The target was an antibiotic biosynthesis monooxygenase family protein from Mangrovimonas, possibly a single domain of it. The site was a largely helical surface with a mix of charged and nonpolar side chains. All structures and binding changes described here were predicted by computation, not observed in experiments.

Target sequence: MFAVIYSFKVKPGLESTFERAWNEVTRLIKMHEGGLGAVLHKKCQQHYIAYMQWPDEDTWQLAGKNLPLTSNKIRKFMKDSCNSIETLFKLEVLDGVQDSVIQQH

Starting binder, 82 residues: QELIENFKGGTVEIYPQEDENSPYVAVAIYDEDGNLKGLLFLRKKDAKKAVKEAKKKGMTVKEFAKVLDKLEKEREKRERAQ

Predicted structure:
């Protein structure tokens, strides 16, 4: 299993636009491109970190080639809401960690 | 299937969802310089009706963006209550 961590630096005033676009892009990736899901994190105002899982790196690299035309437009909207989008890490996912005792509070 | 509408101060673009059975559309708002100012998801009928009324009234893109944002918040409230 493969994971990617992204950094999104968002244009001032477009934070809600970015979140909406990111959610739709992520839904389409799960539906059509083999993505296994993602979590979006707000690091600070205008700065978001996303963690996304894939079956393997090849599936991730091929992503976007088979999306419908409207999905390409949603990706464009997400890019247009950002000053930058960076791939921070490409990761091999190892065996799962037991759910944290901290989450039981 | 996309719809592009010219407004005072910019443009509004309406795009169908990938699922043809979806009742929603993406509504993108651009200023006169072509900069994206907003993106909203609305029911197809609500978006089309709102565009017609706004064009009839001669709204600016800024005024229309406020109308769309209000409609989206009302939709979200209604759907969460169901």
């Amino acid at each position: 299993m493969f994971a990617v961590i992204y950094s999104f630096k968002v244009k001032p005033g477009l934070e809600s636009t970015f979140e909406r676009a990111w959610n739709e892009v992520t839904r389409l990736i799960k539906m059509h491109e083999g993505g296994l899901g993602a979590v979006l994190h707000k690091k600070c105002q205008q700065h978001y970190i996303a963690y996304m899982q894939w079956p393997d790196e090849d599936t991730w690299q091929l992503a976007g080639k088979n999306l419908p035309l409207t999905s390409n437009k949603i990706r464009k909207f997400m890019k247009d809401s950002c000053n930058s989008i960076e791939t921070l890490f490409k990761l091999e996912v190892l065996d799962g960690v037991q759910d944290s005792v901290i989450q039981q509070h | 299937q996309e719809l592009i509408e010219n407004f005072k101060g910019g443009t509004v673009e309406i795009y169908p969802q990938e699922d043809e059975n979806s009742p929603y559309v993406a509504v993108a708002i651009y200023d006169e310089d072509g900069n994206l100012k907003g993106l909203l998801f609305l029911r197809k009928k609500d978006a089309k009706k709102a565009v017609k009324e706004a064009k009839k009234k001669g709204m600016t893109v800024k005024e229309f963006a406020k109308v769309l944002d209000k409609l989206e918040k009302e939709r979200e409230k209604r759907e969460r209550a169901q």

The binder faced the target with its strands, adjoining loops and second helix. Each step was made on the reference, the best design up to that point, and compared with it.

The first step was L39H, in the binder's fourth strand. The leucine packed against target T17, A21 and F77, while its backbone hydrogen-bonded to T17 and R20. The variant showed a predicted loss in affinity and was set aside. It could not be placed reliably on the target, but a polar imidazole was probably a poor substitute in these mostly nonpolar surroundings.

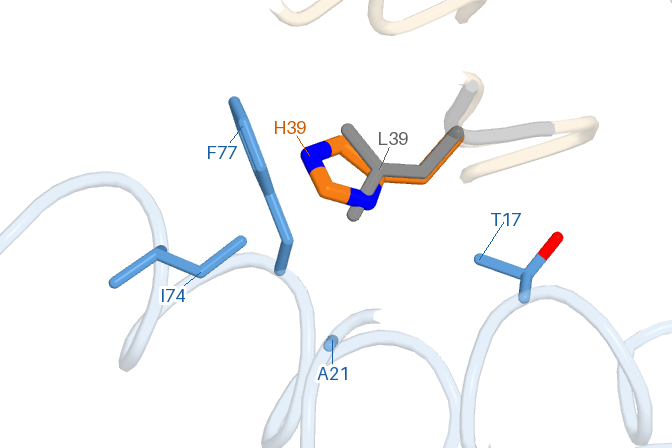
L39H near target T17, A21, I74 and F77, with the old side chain gray, the new one orange and target residues blue. Throughout, dashed lines are the polar contacts of just the one model drawn; a bond that most other predictions lack is treated as absent in the text.

Next came L36I, at a loop leucine resting against target F77 and D80. This was a computed improvement and became the reference. The isoleucine kept those neighbors and reached target T17, which binder L39 stopped packing against. Moving the branch closer to the backbone may have given a better fit without sacrificing hydrophobicity.

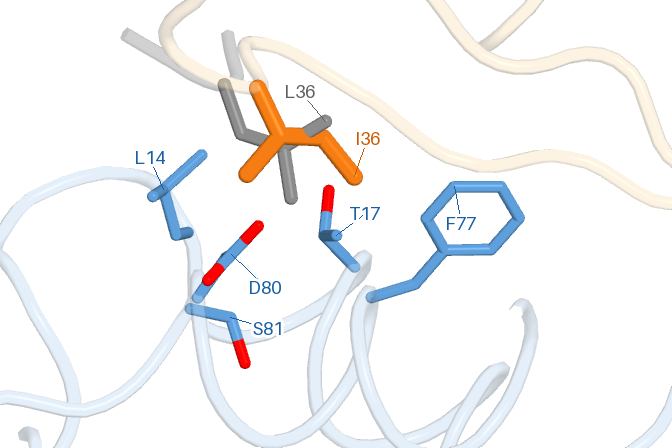
L36I with target T17, F77 and D80.

The third step combined L40F, D69E and E72Q, all around target R20. In the fourth strand, L40 only grazed the arginine; from the second helix, D69 and E72 formed salt bridges with it, and E72 also packed against it. The predicted effect on binding was favorable, and all three were carried forward. F40 now packed on R20, E69 retained a salt bridge, and Q72 kept only the packing. An aromatic ring suits arginine's flat guanidinium group and may have offset the lost charge, though no change could be credited alone.

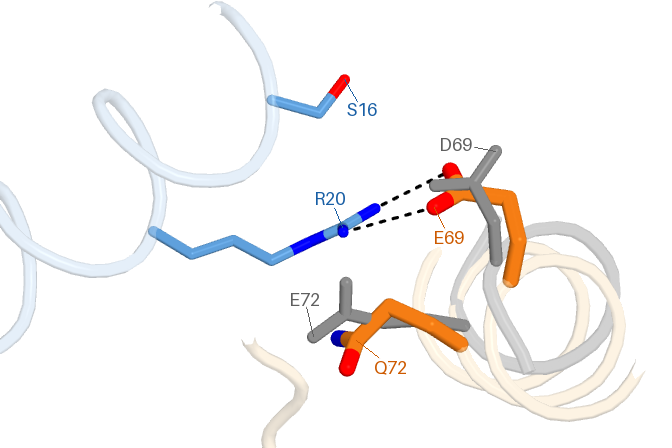
E72Q and D69E beside target S16 and R20.

Step four tried Y15Q, E18N and E69W. In the second strand, Y15 lay against target K73 and F77; the loop residue E18 packed on and hydrogen-bonded to target T70, and E69 paired with target R20. Following these changes, the binder was predicted to bind far more weakly, so they were dropped. No trustworthy pose emerged. Removing a ring and two acids from separate parts of the interface was plausibly too much at once.

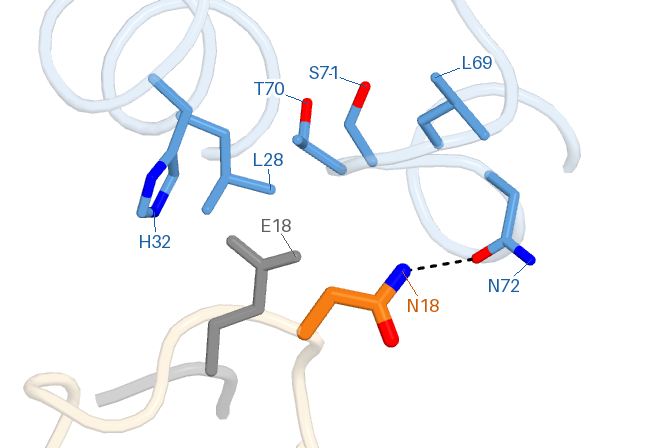
E18N among target L28, H32, T70 and S71.

Step five brought E18K, Q72M and E76F. E18 was engaged with target T70, while on the binder's helix Q72 leaned on target R20 and E76 formed a salt bridge with it. Modelled affinity fell sharply, and the reference stood. The pose was again too uncertain to interpret. Reversing one charge and removing another may have been costly on a surface bearing several basic residues.

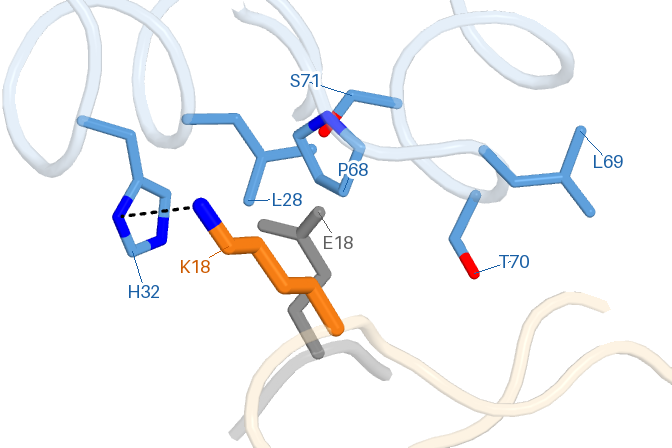
E18K near target H32, P68, T70 and S71.

The sixth step combined E18N, K37N and F40E. E18 hydrogen-bonded to target T70, the strand residue K37 brushed target L14 and T17, and F40 lay on target R20. The model put this below the reference, and it was discarded. N18 still touched T70 but without hydrogen bonds, and N37 only skimmed L14. E40 formed a salt bridge with R20 while binder E69 lost its own, and binder Y15 left target F77. New polar contacts to target R27, K73 and K76 apparently did not compensate.

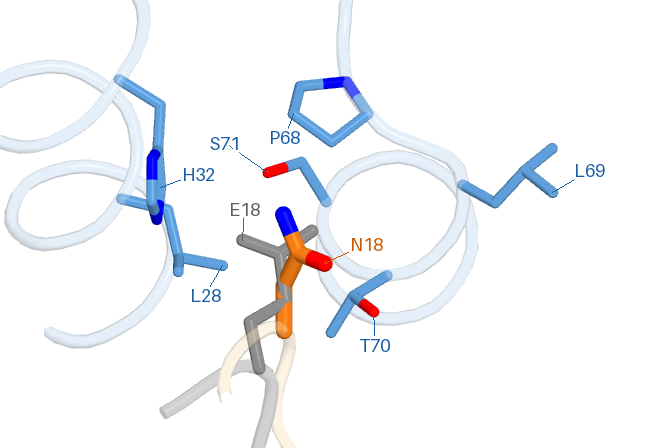
E18N with target H32, P68, T70 and S71.

Step seven paired Y15F with Q17L. The tyrosine packed on target K73 and F77, and the loop glutamine hydrogen-bonded to target E24. The computed effect was favorable, giving a new reference. F15 extended its packing to target T70 and I74, and L17 lay against E24. Binder E13 also gained a salt bridge to target K73, and E18 reached target S71, although I36 left target T17. Losing the hydroxyl may have let the ring settle further into a nonpolar patch, but this step did not separate the two changes.

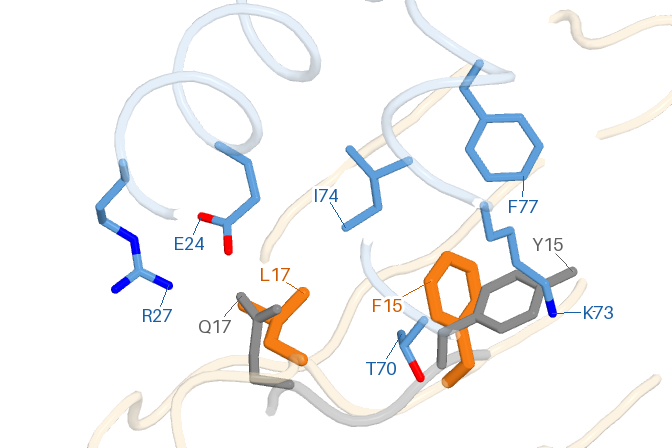
Y15F and Q17L with target E24, T70, K73, I74 and F77.

Step eight tested L17F and E69D, where L17 rested on target E24 and E69 bridged to target R20. Binding was predicted to weaken, and neither was kept. Both new residues preserved those contacts, but binder E18 stopped packing on target S71, as did D19 on target M31. The bulkier ring may have shifted the loop, or the shorter acid may have reached R20 less comfortably.

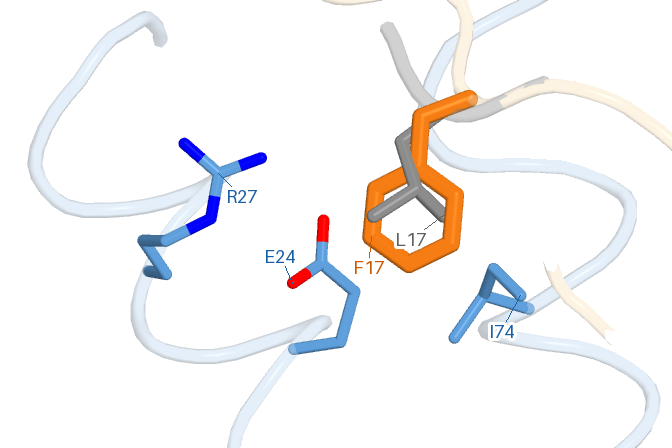
L17F beside target E24, R27 and I74.

Step nine was M59L, at a loop methionine with no consistent target contact. Predicted affinity was essentially unchanged, and the methionine stayed. The leucine made no lasting contact either, as one would expect away from the interface.

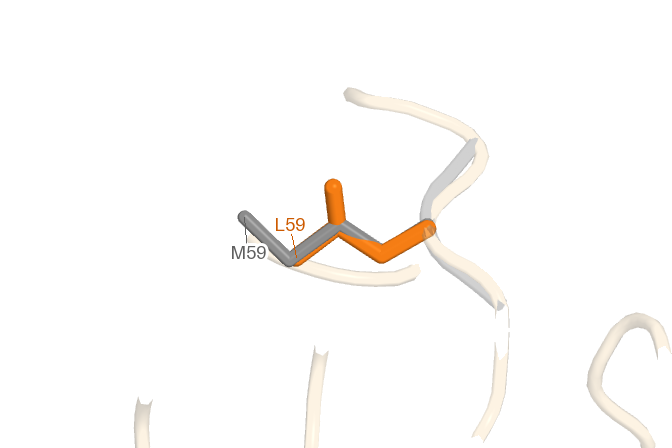
M59L, with no target residue near enough to draw.

The tenth step, L17H, replaced the leucine lying on target E24. It was computed to be about level with the reference and was not adopted. The histidine hydrogen-bonded to E24 and packed against both it and target I74. Neighboring E18 gained a salt bridge to target R27 but lost its packing on P68 and hydrogen bonds to T70 and S71, so gains and losses may have cancelled.

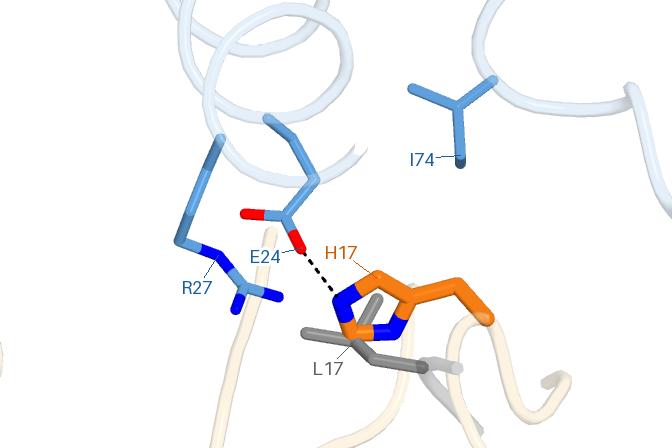
L17H beside target E24, R27 and I74.

Step eleven combined Y30P and Q72I. Y30, in the third strand, packed on target F77, and Q72 on target R20. The predicted effect was unfavorable, so the reference was retained. P30 had no stable target contact and I72 hardly reached R20; binder E18 left target S71, though I36 regained target T17. Proline disrupts strand hydrogen bonding and a beta-branched residue is less at home in a helix, so either could have contributed.

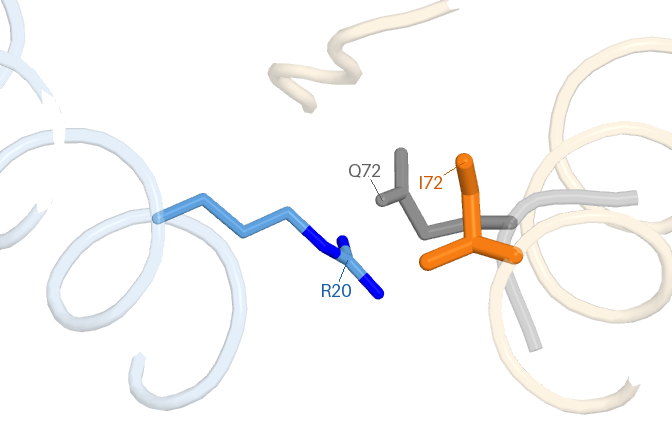
Q72I next to target R20.

Step twelve introduced E13Q, L17F and E69L. E13, in the second strand, formed a salt bridge with target K73, as E69 did with R20, and L17 touched target E24. The resulting binder was expected to bind much more weakly and was set aside. Q13 merely brushed target F77, L69 scarcely met R20, and binder D19 lost target R27 and M31. F17 spread across target E24, T70 and I74, but that extra packing seemingly could not replace the lost charge pairs.

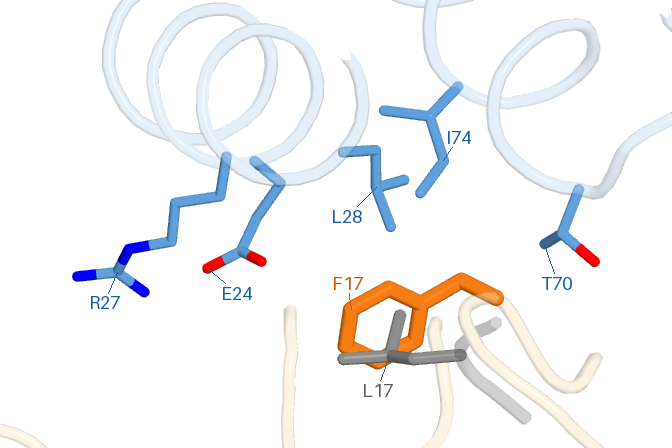
L17F with target E24, R27, T70 and I74.

Step thirteen made D19N and F40Q. The loop aspartate paired with target R27 and packed on M31, while F40 covered target R20. The model gave a large loss in affinity, and both were dropped. N19 held no steady contact and Q40 made only a glancing one with R20. Binder E18 turned to R27, giving up packing on target P68 and hydrogen bonds to T70 and S71. Neutral amides probably supplied neither the charge nor the flat surface these arginines favored, though the blame could not be divided.

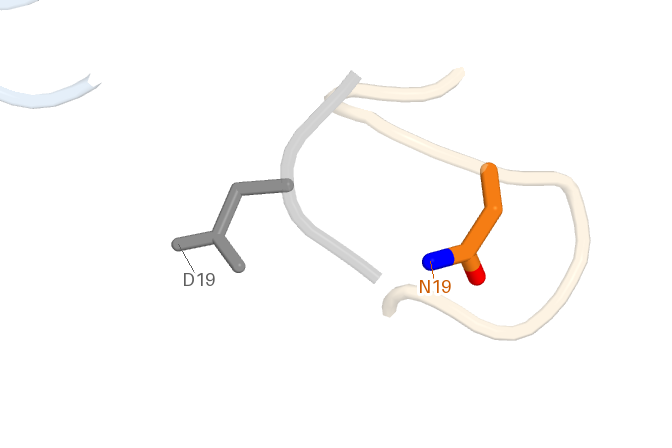
D19N, with the old binder superimposed on the new pose and no target residue near enough to draw.

Step fourteen was F15Y, restoring the hydroxyl on the ring that packed against target T70, K73, I74 and F77. This was a predicted regression, so phenylalanine stayed. The tyrosine touched only K73 and F77, and binder E18 again swung toward target R27 at the expense of its P68 packing and its T70 and S71 hydrogen bonds. This single change isolated the preference for F15, suggesting that the hydroxyl kept the ring from seating against T70 and I74.

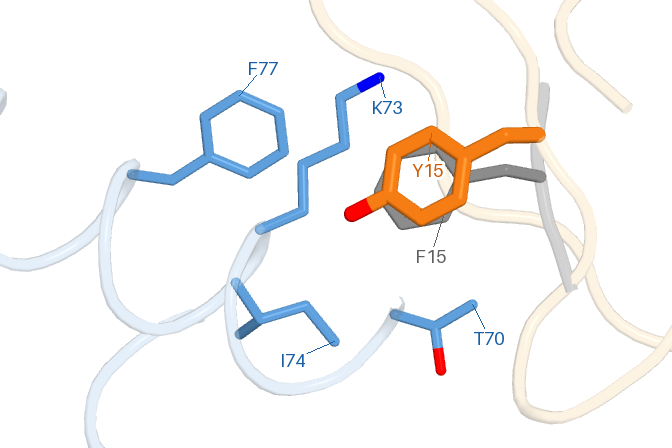
F15Y among target T70, K73, I74 and F77.

Step fifteen, E13D, shortened the acid paired with target K73. Its computed effect was about neutral, and glutamate was retained. The aspartate kept the salt bridge, although binder E18 lost a hydrogen bond to target T70. Side-chain length seemed to matter little here, perhaps because lysine is flexible enough to adjust.

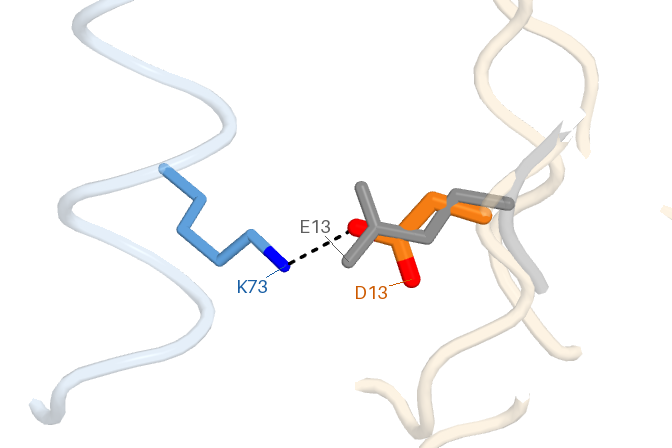
E13D beside target K73.

Step sixteen was Y30L, at the strand tyrosine lying against target F77. Following this change, the binder was predicted to bind far more strongly, and it became the reference. The leucine still packed on F77, while binder L39 no longer did, and E18 exchanged a hydrogen bond to target S71 for one from its backbone to target H32. A compact nonpolar side chain may have fitted better while preserving the strand, as proline would not, but the contacts did not explain the size of the gain.

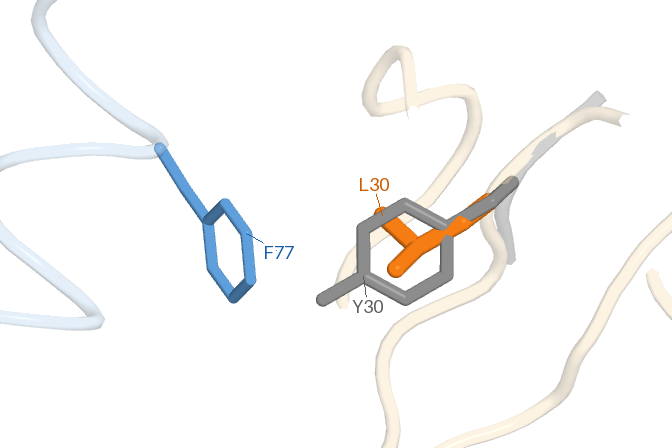
Y30L against target F77.

That design was the best overall, carrying Y15F, Q17L, Y30L, L36I, L40F, D69E and E72Q. It had a confidently modelled interface and was predicted to bind far better than the start.

Final binder: QELIENFKGGTVEIFPLEDENSPYVAVAILDEDGNIKGLFFLRKKDAKKAVKEAKKKGMTVKEFAKVLEKLQKEREKRERAQ

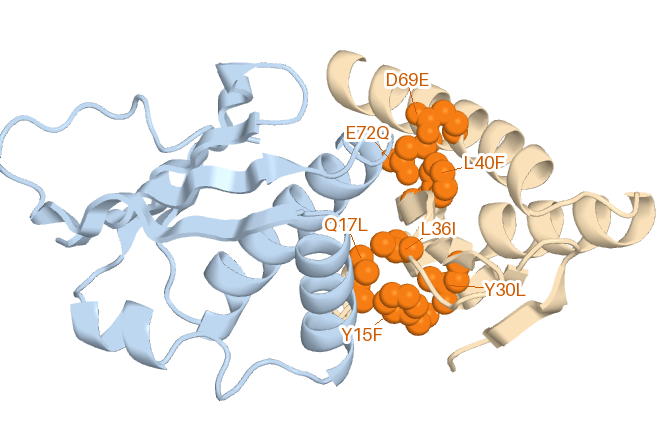
The final complex, with the target pale blue, the binder pale orange and side chains differing from the start as orange spheres.

Taken together, the predictions favored a nonpolar cluster around target F77, made of binder F15, A28, L30 and I36, with L39 and F41 alongside on target A21 and I74. Single changes supported phenylalanine over tyrosine at 15, leucine over tyrosine at 30, isoleucine over leucine at 36, and leucine over histidine at 39. Position 17 accepted leucine or histidine about equally.

Around that cluster, the favored designs placed an acid at binder position 13 for target K73, D19 at target R27, and E18 hydrogen-bonded to target T70. They enclosed target R20 with binder F40, F41, E69 and Q72. The changes to avoid, by these predictions, were removing the acid at 13, 18, 19 or 69, making 40 polar, and putting proline at 30, although each was tested only alongside other changes.